# Nanobody design against an RpiB/LacA/LacB family sugar-phosphate isomerase

The target is an RpiB/LacA/LacB family sugar-phosphate isomerase from Bacteria candidate phyla.

Target sequence: MIYLASDHAGFNLKEIAKQFLDFLEVNYTDLGTDGDEPVDYPDYAKKLVKKMNPKKDKGILFCGTGGGMCVMANRYKGIRAIVGNNEHEVILGRAHNDVNVLCLGGRLTGEKDAKKMIKIFLDTQFLGDNKYKRRIKKLDLK

Starting nanobody, numbered sequentially along the chain: QVQLQESGGGLVQAGGSLRLSCAASGSVSGLVQMGWYRQAPGKQREFVAISVQAHDFLAGSVKGRFTISRDNAKNTVYLQMNSLEPEDTAVYYCNVSLLMEDYWGQGTQVTVSA

Folding the sequences together gives this model.
Amino acid sequence: MIYLASDHAGFNLKEIAKQFLDFLEVNYTDLGTDGDEPVDYPDYAKKLVKKMNPKKDKGILFCGTGGGMCVMANRYKGIRAIVGNNEHEVILGRAHNDVNVLCLGGRLTGEKDAKKMIKIFLDTQFLGDNKYKRRIKKLDLK
Amino acid sequence: QVQLQESGGGLVQAGGSLRLSCAASGSVSGLVQMGWYRQAPGKQREFVAISVQAHDFLAGSVKGRFTISRDNAKNTVYLQMNSLEPEDTAVYYCNVSLLMEDYWGQGTQVTVSA
């Protein structure tokens, strides 16, 4: 399953992402926010990561820069979030680090680049090499 | 739906070369990732080489010996395998990942004799 959430600053980019996913005929669940009224981004990051099965699901979080969403999401066990600034970062995040949450900044990322990064996020496999699996196990601190 | 057709496997002596190819058909618009995995008898399927956009990833065991390439117009991925060793003996599978779904070919046998 694909989960989406945003604060008010990421709302418009989230709506563009939903239109793109509709075009791709991909199912998703939108967890809010629903408009431009100010909200607290940690509430929406928390809502998304608590819905996810980190082993099966992917999440996309939208705020002003993506940074706050990423900070909050990474506080949860099994969540591996990155801020998507370019295609290469998303490829390596997926391939090497099994990233399961992509964070995008509505103030920083244009529609075209966001669509490219989302497609790459959904299409790139984790390589599964033993060294990357070992490193990922160390991320959860237990 | 994505269908994958592999070819190019076979029997080769150690030190020899093979080239695998895999053509994707069906719902294949905008393929991001194509690649190769292999499975030796009694072992789990393992990553060999993956092409994501213009970025190539190769397993450490095959770096310097194998090369991956793509023809995006034909939706075809290639694996050039040089300096083959008996340890490379496996069934090689073509893989496409699309919209969180994995597609696999039927596999092609590569056997490297000492």

All structures and binding effects here are computed estimates that have not been tested by experiment.

## CDR2 and the CDR3 loop

The first mutant combines p.Phe57Ile, p.Ser97Ala and p.Leu99Ser. In the starting nanobody, Phe57 rests against target Ile91, Leu92, Ala95, His96 and Leu127. Ser97 touches target Gln125 and hydrogen-bonds to the target's Asp123 backbone, while Leu99 lies against target Leu24, Val26 and Lys119 and bonds to Asp123 through its own backbone. Predicted affinity decreases sharply. No reliable binding geometry emerges, perhaps because two hydrophobic contacts shrink at once.

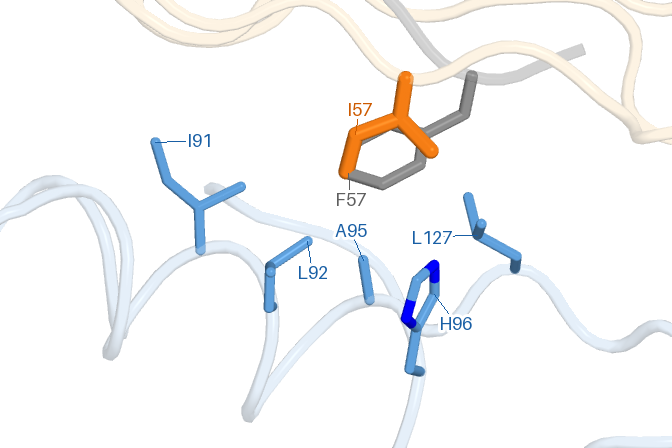
The p.Phe57Ile site near target Ile91, Leu92, Ala95, His96 and Leu127, with the old side chain in gray, the new one in orange and target residues in blue. Throughout, dashed lines are the polar contacts of just the one model drawn; only those that persist from model to model count as bonds in the text.

The same positions, with the same original contacts, next receive p.Phe57Tyr, p.Ser97Thr and p.Leu99Gly. Computed binding again goes far down, and the complex is too uncertain to interpret. Tyrosine keeps the ring and threonine the hydroxyl, so removing the leucine side chain is a plausible cause, though it is not isolated.

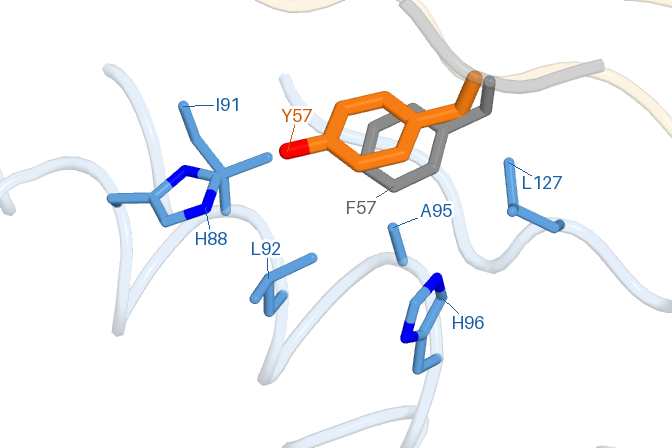
The p.Phe57Tyr site with target His88, Ile91, Leu92, Ala95, His96 and Leu127.

Another mutant pairs p.Val52Pro with p.Leu99Tyr. Val52 touches target Ile91 and Thr124, and Leu99 covers the patch around target Val26. By the model, this nanobody is much less likely to bind. Its placement is unresolved; proline may distort CDR2, and tyrosine may fit the leucine site poorly.

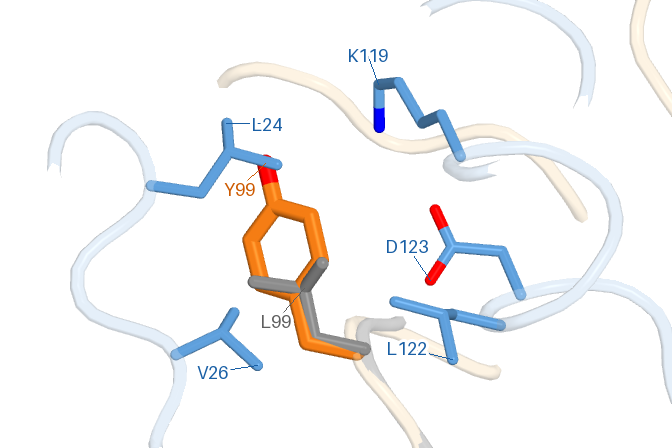
The p.Leu99Tyr site with target Leu24, Val26, Lys119, Leu122 and Asp123.

## CDR1, CDR2 and their neighbours

The mutations p.Val52Phe and p.Gln53Leu replace the valine against target Ile91 and Thr124 and a glutamine against target Ile120. The modelled interaction gets weaker. Leu53 still meets Ile120, and Phe52 additionally reaches target Ala95 and Leu127. However, nanobody Phe57 loses Ala95 and Ser97 stops packing against target Gln125, suggesting that the new ring crowds out existing contacts.

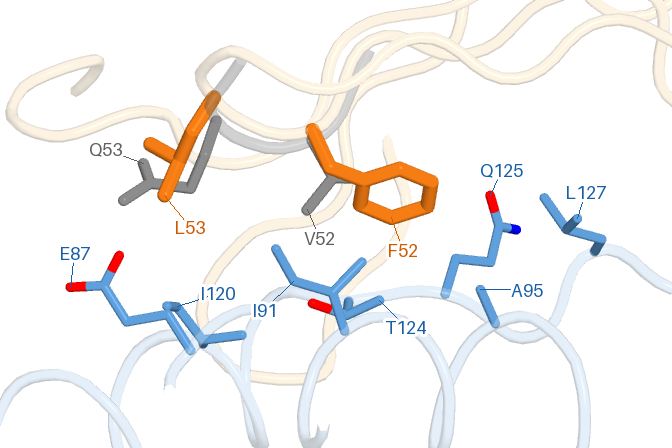
The p.Val52Phe and p.Gln53Leu sites with target Ile91, Ala95, Ile120, Thr124 and Leu127.

With p.Gln33Glu and p.Leu99Asp, two acids enter the interface. Gln33 lies against target Gln125 and hydrogen-bonds to its backbone, and Leu99 contacts target Leu24, Val26 and Lys119. Predicted affinity decreases steeply, leaving no dependable model of the complex. Glutamate lacks glutamine's side-chain hydrogen-bond donor, and aspartate probably suits a largely nonpolar patch badly.

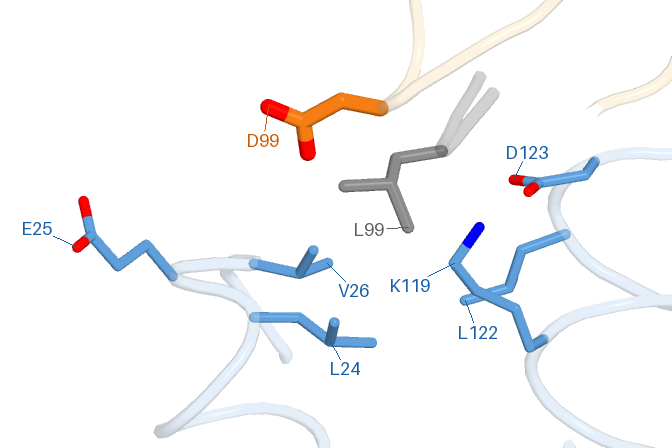
The p.Leu99Asp variant laid onto the earlier design's pose, beside target Leu24, Glu25, Val26, Lys119 and Asp123.

A triple mutant carries p.Gln33Ile, p.His55Ala and p.Asp102Asn. Gln33 and Asp102 both hydrogen-bond to target Gln125, and His55 touches target His88. Computed binding goes down. Ile33 sits against target Asp123 and Thr124, Ala55 has no persistent partner, and Asn102 only grazes Gln125. Nanobody Asn95 gains a bond to Gln125, but Val32 loses target Ile120 and Asp123, and Val52 loses Thr124. These scattered losses probably outweigh the gains, and the starting design remains the current lead.

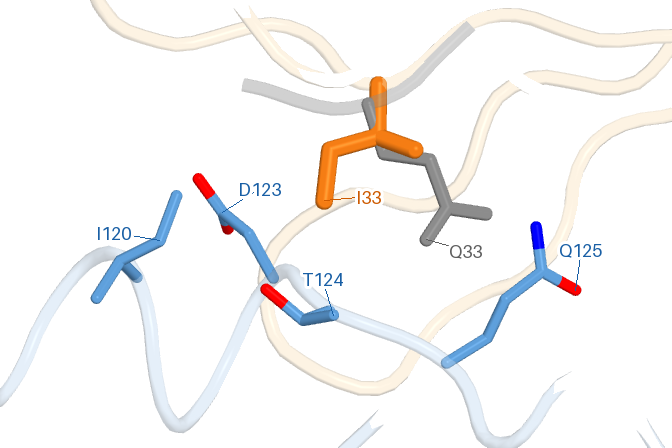
The p.Gln33Ile site with target Ile120, Asp123, Thr124 and Gln125.

## Around target Asp123 and Gln125

The next mutant combines p.Ile50Val, p.Ser97Gly and p.Glu101Gln. Ile50 touches target Leu127, Ser97 bonds to the target's Asp123 backbone, and Glu101 has no consistent contact. Predicted affinity increases, and all three mutations pass into the current lead. Val50 keeps Leu127, Gly97 only brushes Asp123 and Gln125, and Gln101 skims Gln125. The contacts do not explain the gain, although glycine might let CDR3 settle more easily, and removing a negative charge might help near Asp123.

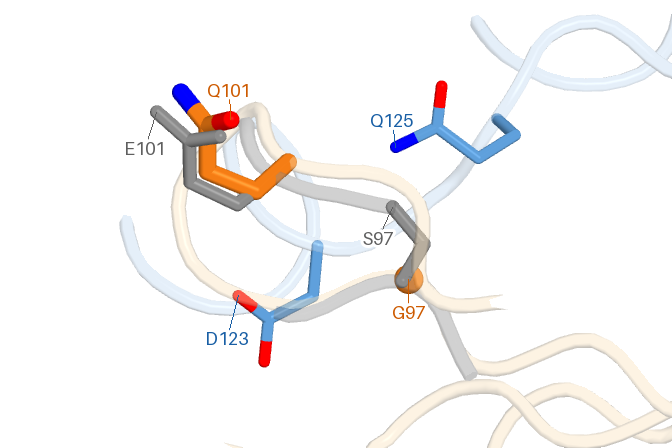
The p.Ser97Gly and p.Glu101Gln sites with target Asp123 and Gln125.

On this background, p.Gly97Asp and p.Asp102Arg replace the lightly contacting glycine and an aspartate that now simply rests against target Gln125. The mutant is less likely to bind than the current lead, by the model. Asp97 packs against Gln125, Arg102 hydrogen-bonds to it, and nanobody Phe47 gains target Asp129. These additions may be offset by the cost of burying an acid near target Asp123.

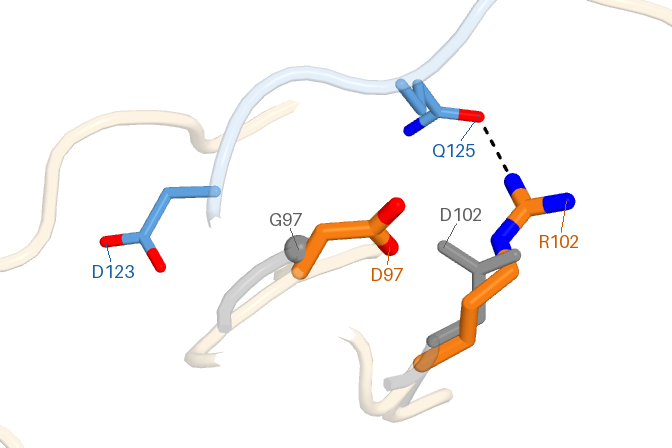
The p.Gly97Asp and p.Asp102Arg sites with target Asp123 and Gln125.

The pair p.Gly97Glu and p.Leu98Lys alters the same glycine and a leucine that just reaches target Lys119, Leu122 and Asp123. The modelled interaction weakens. Glu97 presses against target Asp123 and Gln125, while Lys98 remains peripheral. Nanobody Val32 loses target Ile120 and Asp102 loses Gln125, consistent with added bulk or charge repulsion shifting the loops.

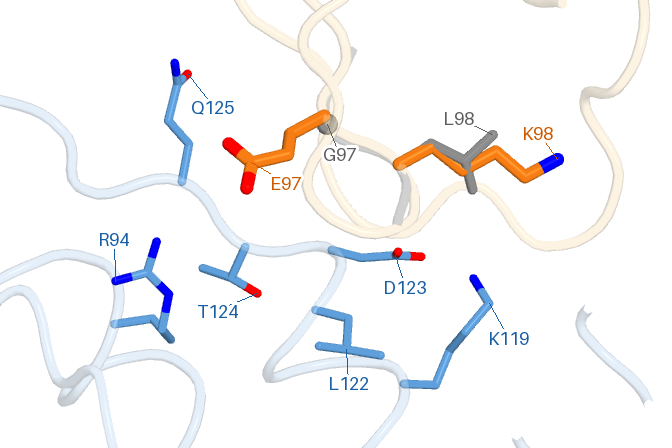
The p.Gly97Glu and p.Leu98Lys sites with target Lys119, Leu122, Asp123 and Gln125.

Those two marginal contacts are also changed by p.Gly97Asp with p.Leu98Phe. Here computed binding goes down a long way. Asp97 meets target Asp123 and Gln125, and Phe98 makes little contact. Nanobody Gln33 and Leu99 pick up target Thr124 and Leu24, respectively, but Asp102 leaves Gln125 and Met100 loses its backbone-to-backbone hydrogen bond with target Leu122. Losing that bond may help explain the size of the drop.

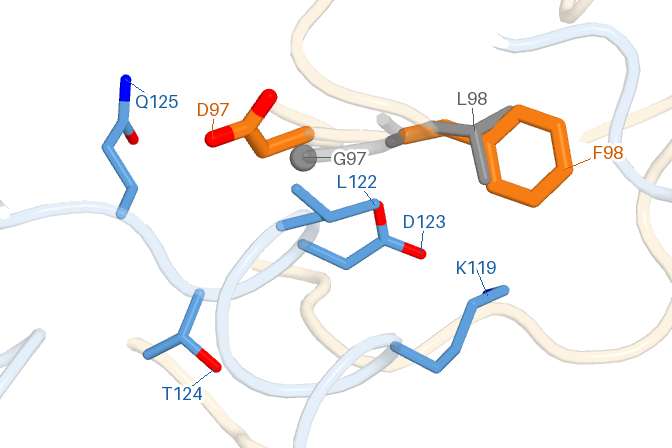
The p.Gly97Asp and p.Leu98Phe sites with target Lys119, Leu122, Asp123 and Gln125.

The mutation p.Gln53Leu returns, now with p.Asp102Glu; the original residues touch target Ile120 and Gln125, respectively. The modelled interaction gets stronger, and this mutant becomes the current lead. Both residues keep their partners. Leucine plausibly suits the nonpolar Ile120, and glutamate may reach Gln125 more comfortably, but their contributions cannot be separated. The result also casts suspicion on p.Val52Phe in the earlier pairing with p.Gln53Leu.

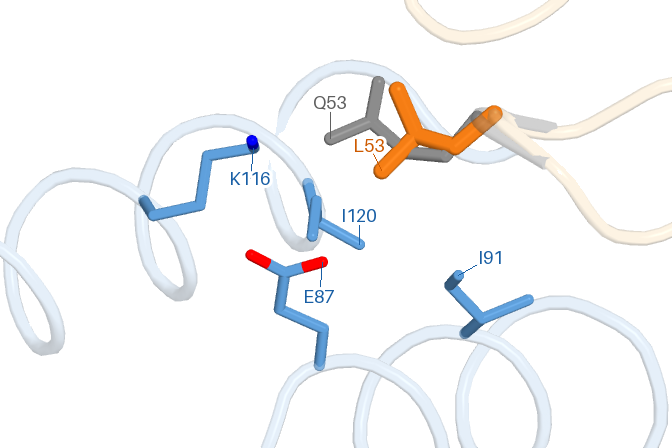
The p.Gln53Leu site with target Glu87, Ile91, Lys116 and Ile120.

## The target helices and adjoining strands

A further mutant joins p.Val52Trp to p.Leu98Lys. Val52 contacts target Ile91 and Thr124, while Leu98 grazes target Lys119 and Asp123. Predicted affinity decreases. Trp52 gives up Ile91, packs against Asp123 and hydrogen-bonds to Thr124; Lys98 stays at the edge. Nanobody Tyr37 and Leu53 gain target Leu127 and Ile91, respectively. In CDR1, however, Gly30 loses its backbone bond to Lys119, and Val32 loses target Ile120 and Asp123. A large ring at position 52 again seems to displace its neighbours.

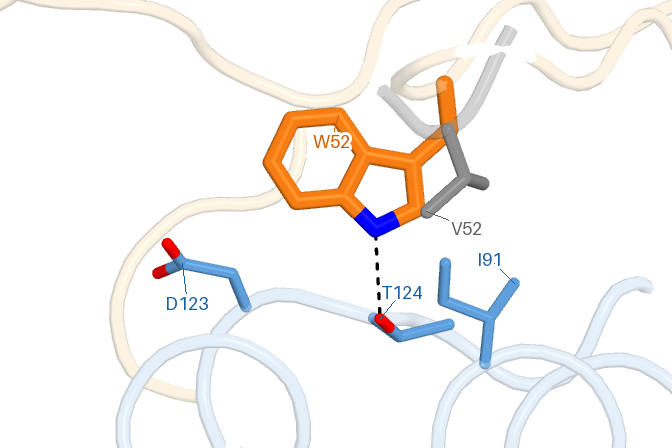
The p.Val52Trp site with target Ile91, Asp123 and Thr124.

At the CDR3 tip, p.Leu99Tyr is combined with p.Met100Ile. Leu99 now touches target Val26 and Lys119, and Met100 lies against target Ile2, Lys58 and Leu122. By the model, binding becomes less likely. Both positions keep these contacts and their backbone bonds, with Tyr99 adding target Leu24 and Ile100 adding target Met1, while nanobody Phe57 loses target Ala95. Tyrosine can therefore be accommodated here, and the local contacts offer no clear reason for the decline.

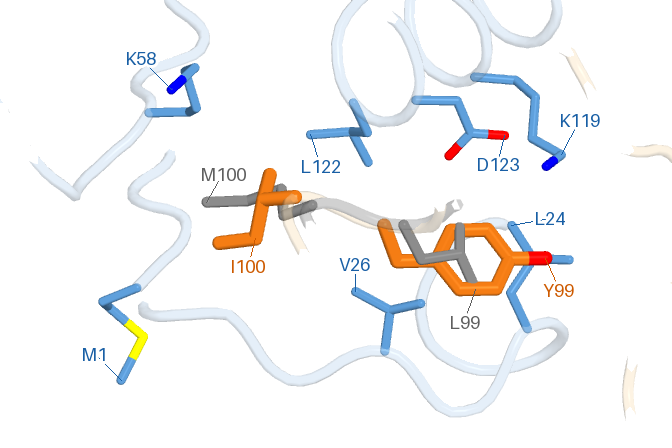
The p.Met100Ile and p.Leu99Tyr sites with target Met1, Leu24, Val26, Lys58, Lys119 and Leu122.

The mutations p.His55Thr and p.Asn95Lys each replace a hydrogen-bonding residue. In the current lead, His55 bonds to target His88 and touches Ile91, and Asn95 bonds to target Gln125. Computed binding goes up, so both mutations are kept in the current lead. Thr55 makes only faint contact, and Lys95 packs against Gln125. Nanobody Gln33 gains target Thr124 and Tyr37 gains target Leu127, suggesting that closer seating along this target loop more than repays the lost bonds.

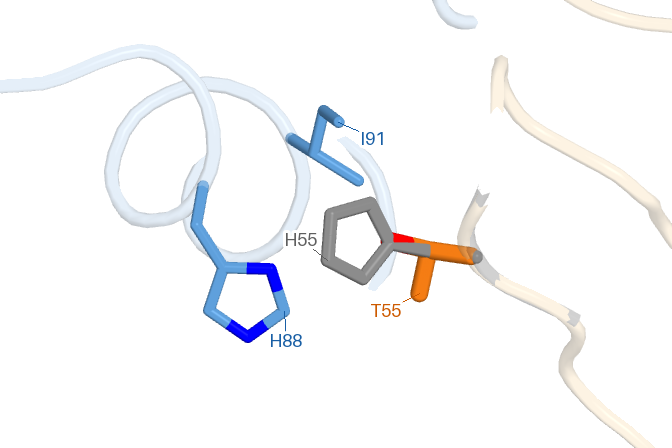
The p.His55Thr site with target His88 and Ile91.

Next come p.Leu53Pro, p.Gly97Leu and p.Leu99Arg. Leu53 covers target Ile120, Gly97 skims target Asp123 and Gln125, and Leu99 contacts target Val26 and Lys119. The modelled interaction gets much weaker, with no trustworthy arrangement of the two proteins. Proline could strain CDR2, leucine could crowd position 97, and arginine could be repelled by Lys119.

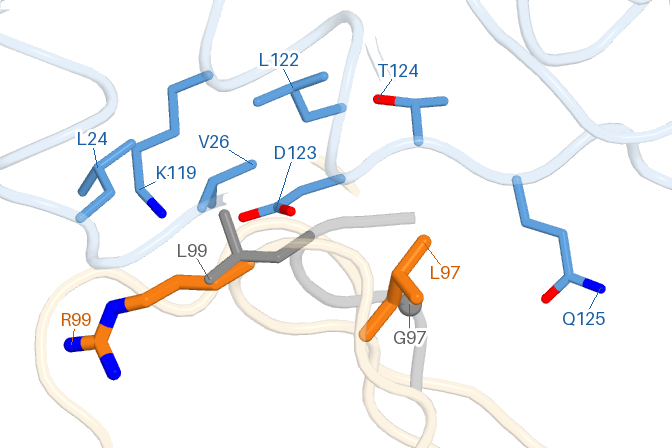
The p.Leu99Arg and p.Gly97Leu sites with target Leu24, Val26, Lys119, Asp123 and Gln125.

The pair p.Met100Ile and p.Gln101Ser changes a methionine lying against target Ile2, Asp57, Lys58 and Leu122, and a glutamine that brushes target Gln125. Predicted affinity decreases. Both new residues hydrogen-bond to Gln125 through their backbones, and Ile100 keeps Ile2 and Leu122 but loses Asp57 and Lys58. Since isoleucine retains Lys58 when paired with Tyr99, simple reach is an incomplete explanation; its branched shape may suit the site less well than flexible methionine.

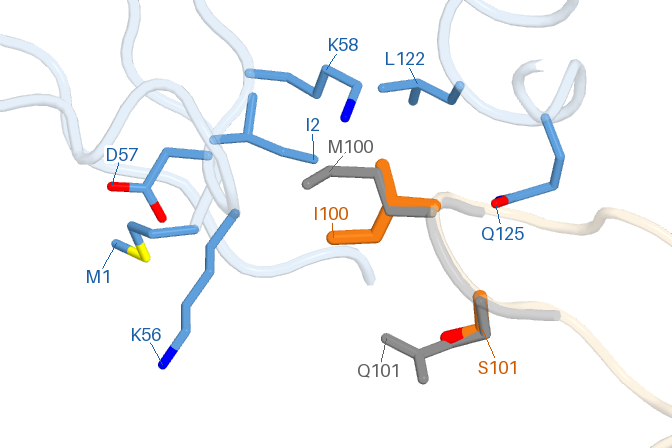
The p.Met100Ile and p.Gln101Ser sites with target Ile2, Asp57, Lys58, Leu122 and Gln125.

## The interface as a whole

The best design carries p.Ile50Val, p.Gln53Leu, p.His55Thr, p.Asn95Lys, p.Ser97Gly, p.Glu101Gln and p.Asp102Glu. Its predicted binding is far stronger than that of the starting nanobody, and its interface is modelled with confidence.

Final sequence: QVQLQESGGGLVQAGGSLRLSCAASGSVSGLVQMGWYRQAPGKQREFVAVSVLATDFLAGSVKGRFTISRDNAKNTVYLQMNSLEPEDTAVYYCKVGLLMQEYWGQGTQVTVSA

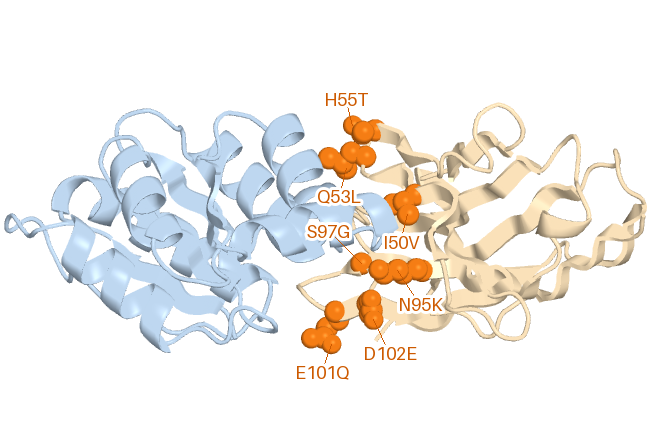
The whole final complex, with the target in pale blue, the nanobody in pale orange and side chains that differ from the start as orange spheres.

The predictions favor a binder that combines hydrophobic packing with backbone hydrogen bonds. In CDR3, Leu99 covers target Val26 and Lys119, Met100 fits against target Ile2, Asp57, Lys58 and Leu122, and their backbones bond to target Asp123 and Leu122, respectively. In CDR2, the favored side chains are aromatic Phe57 on the target helix spanning Ile91 to His96, compact Val52 against target Ile91 and Thr124, and nonpolar Leu53 against target Ile120.

Nanobody Tyr37, Phe47, Val50 and Phe57 surround target Leu127, while the long polar side chains of Gln33, Lys95 and Glu102 meet target Gln125. In CDR1, Gly30 bonds to target Lys119, and Val32 packs against target Ile120 and Asp123.

The predictions weigh against large rings at nanobody position 52, proline at 52 or 53, acidic or bulky residues in place of Gly97, and the tested replacements for Gln33, Leu98, Leu99, Met100 and Phe57. Because every mutant changes several positions, these preferences are inferences from combinations. Overall, the models favor preserving the fit of all three loops over adding a contact at a neighbour's expense.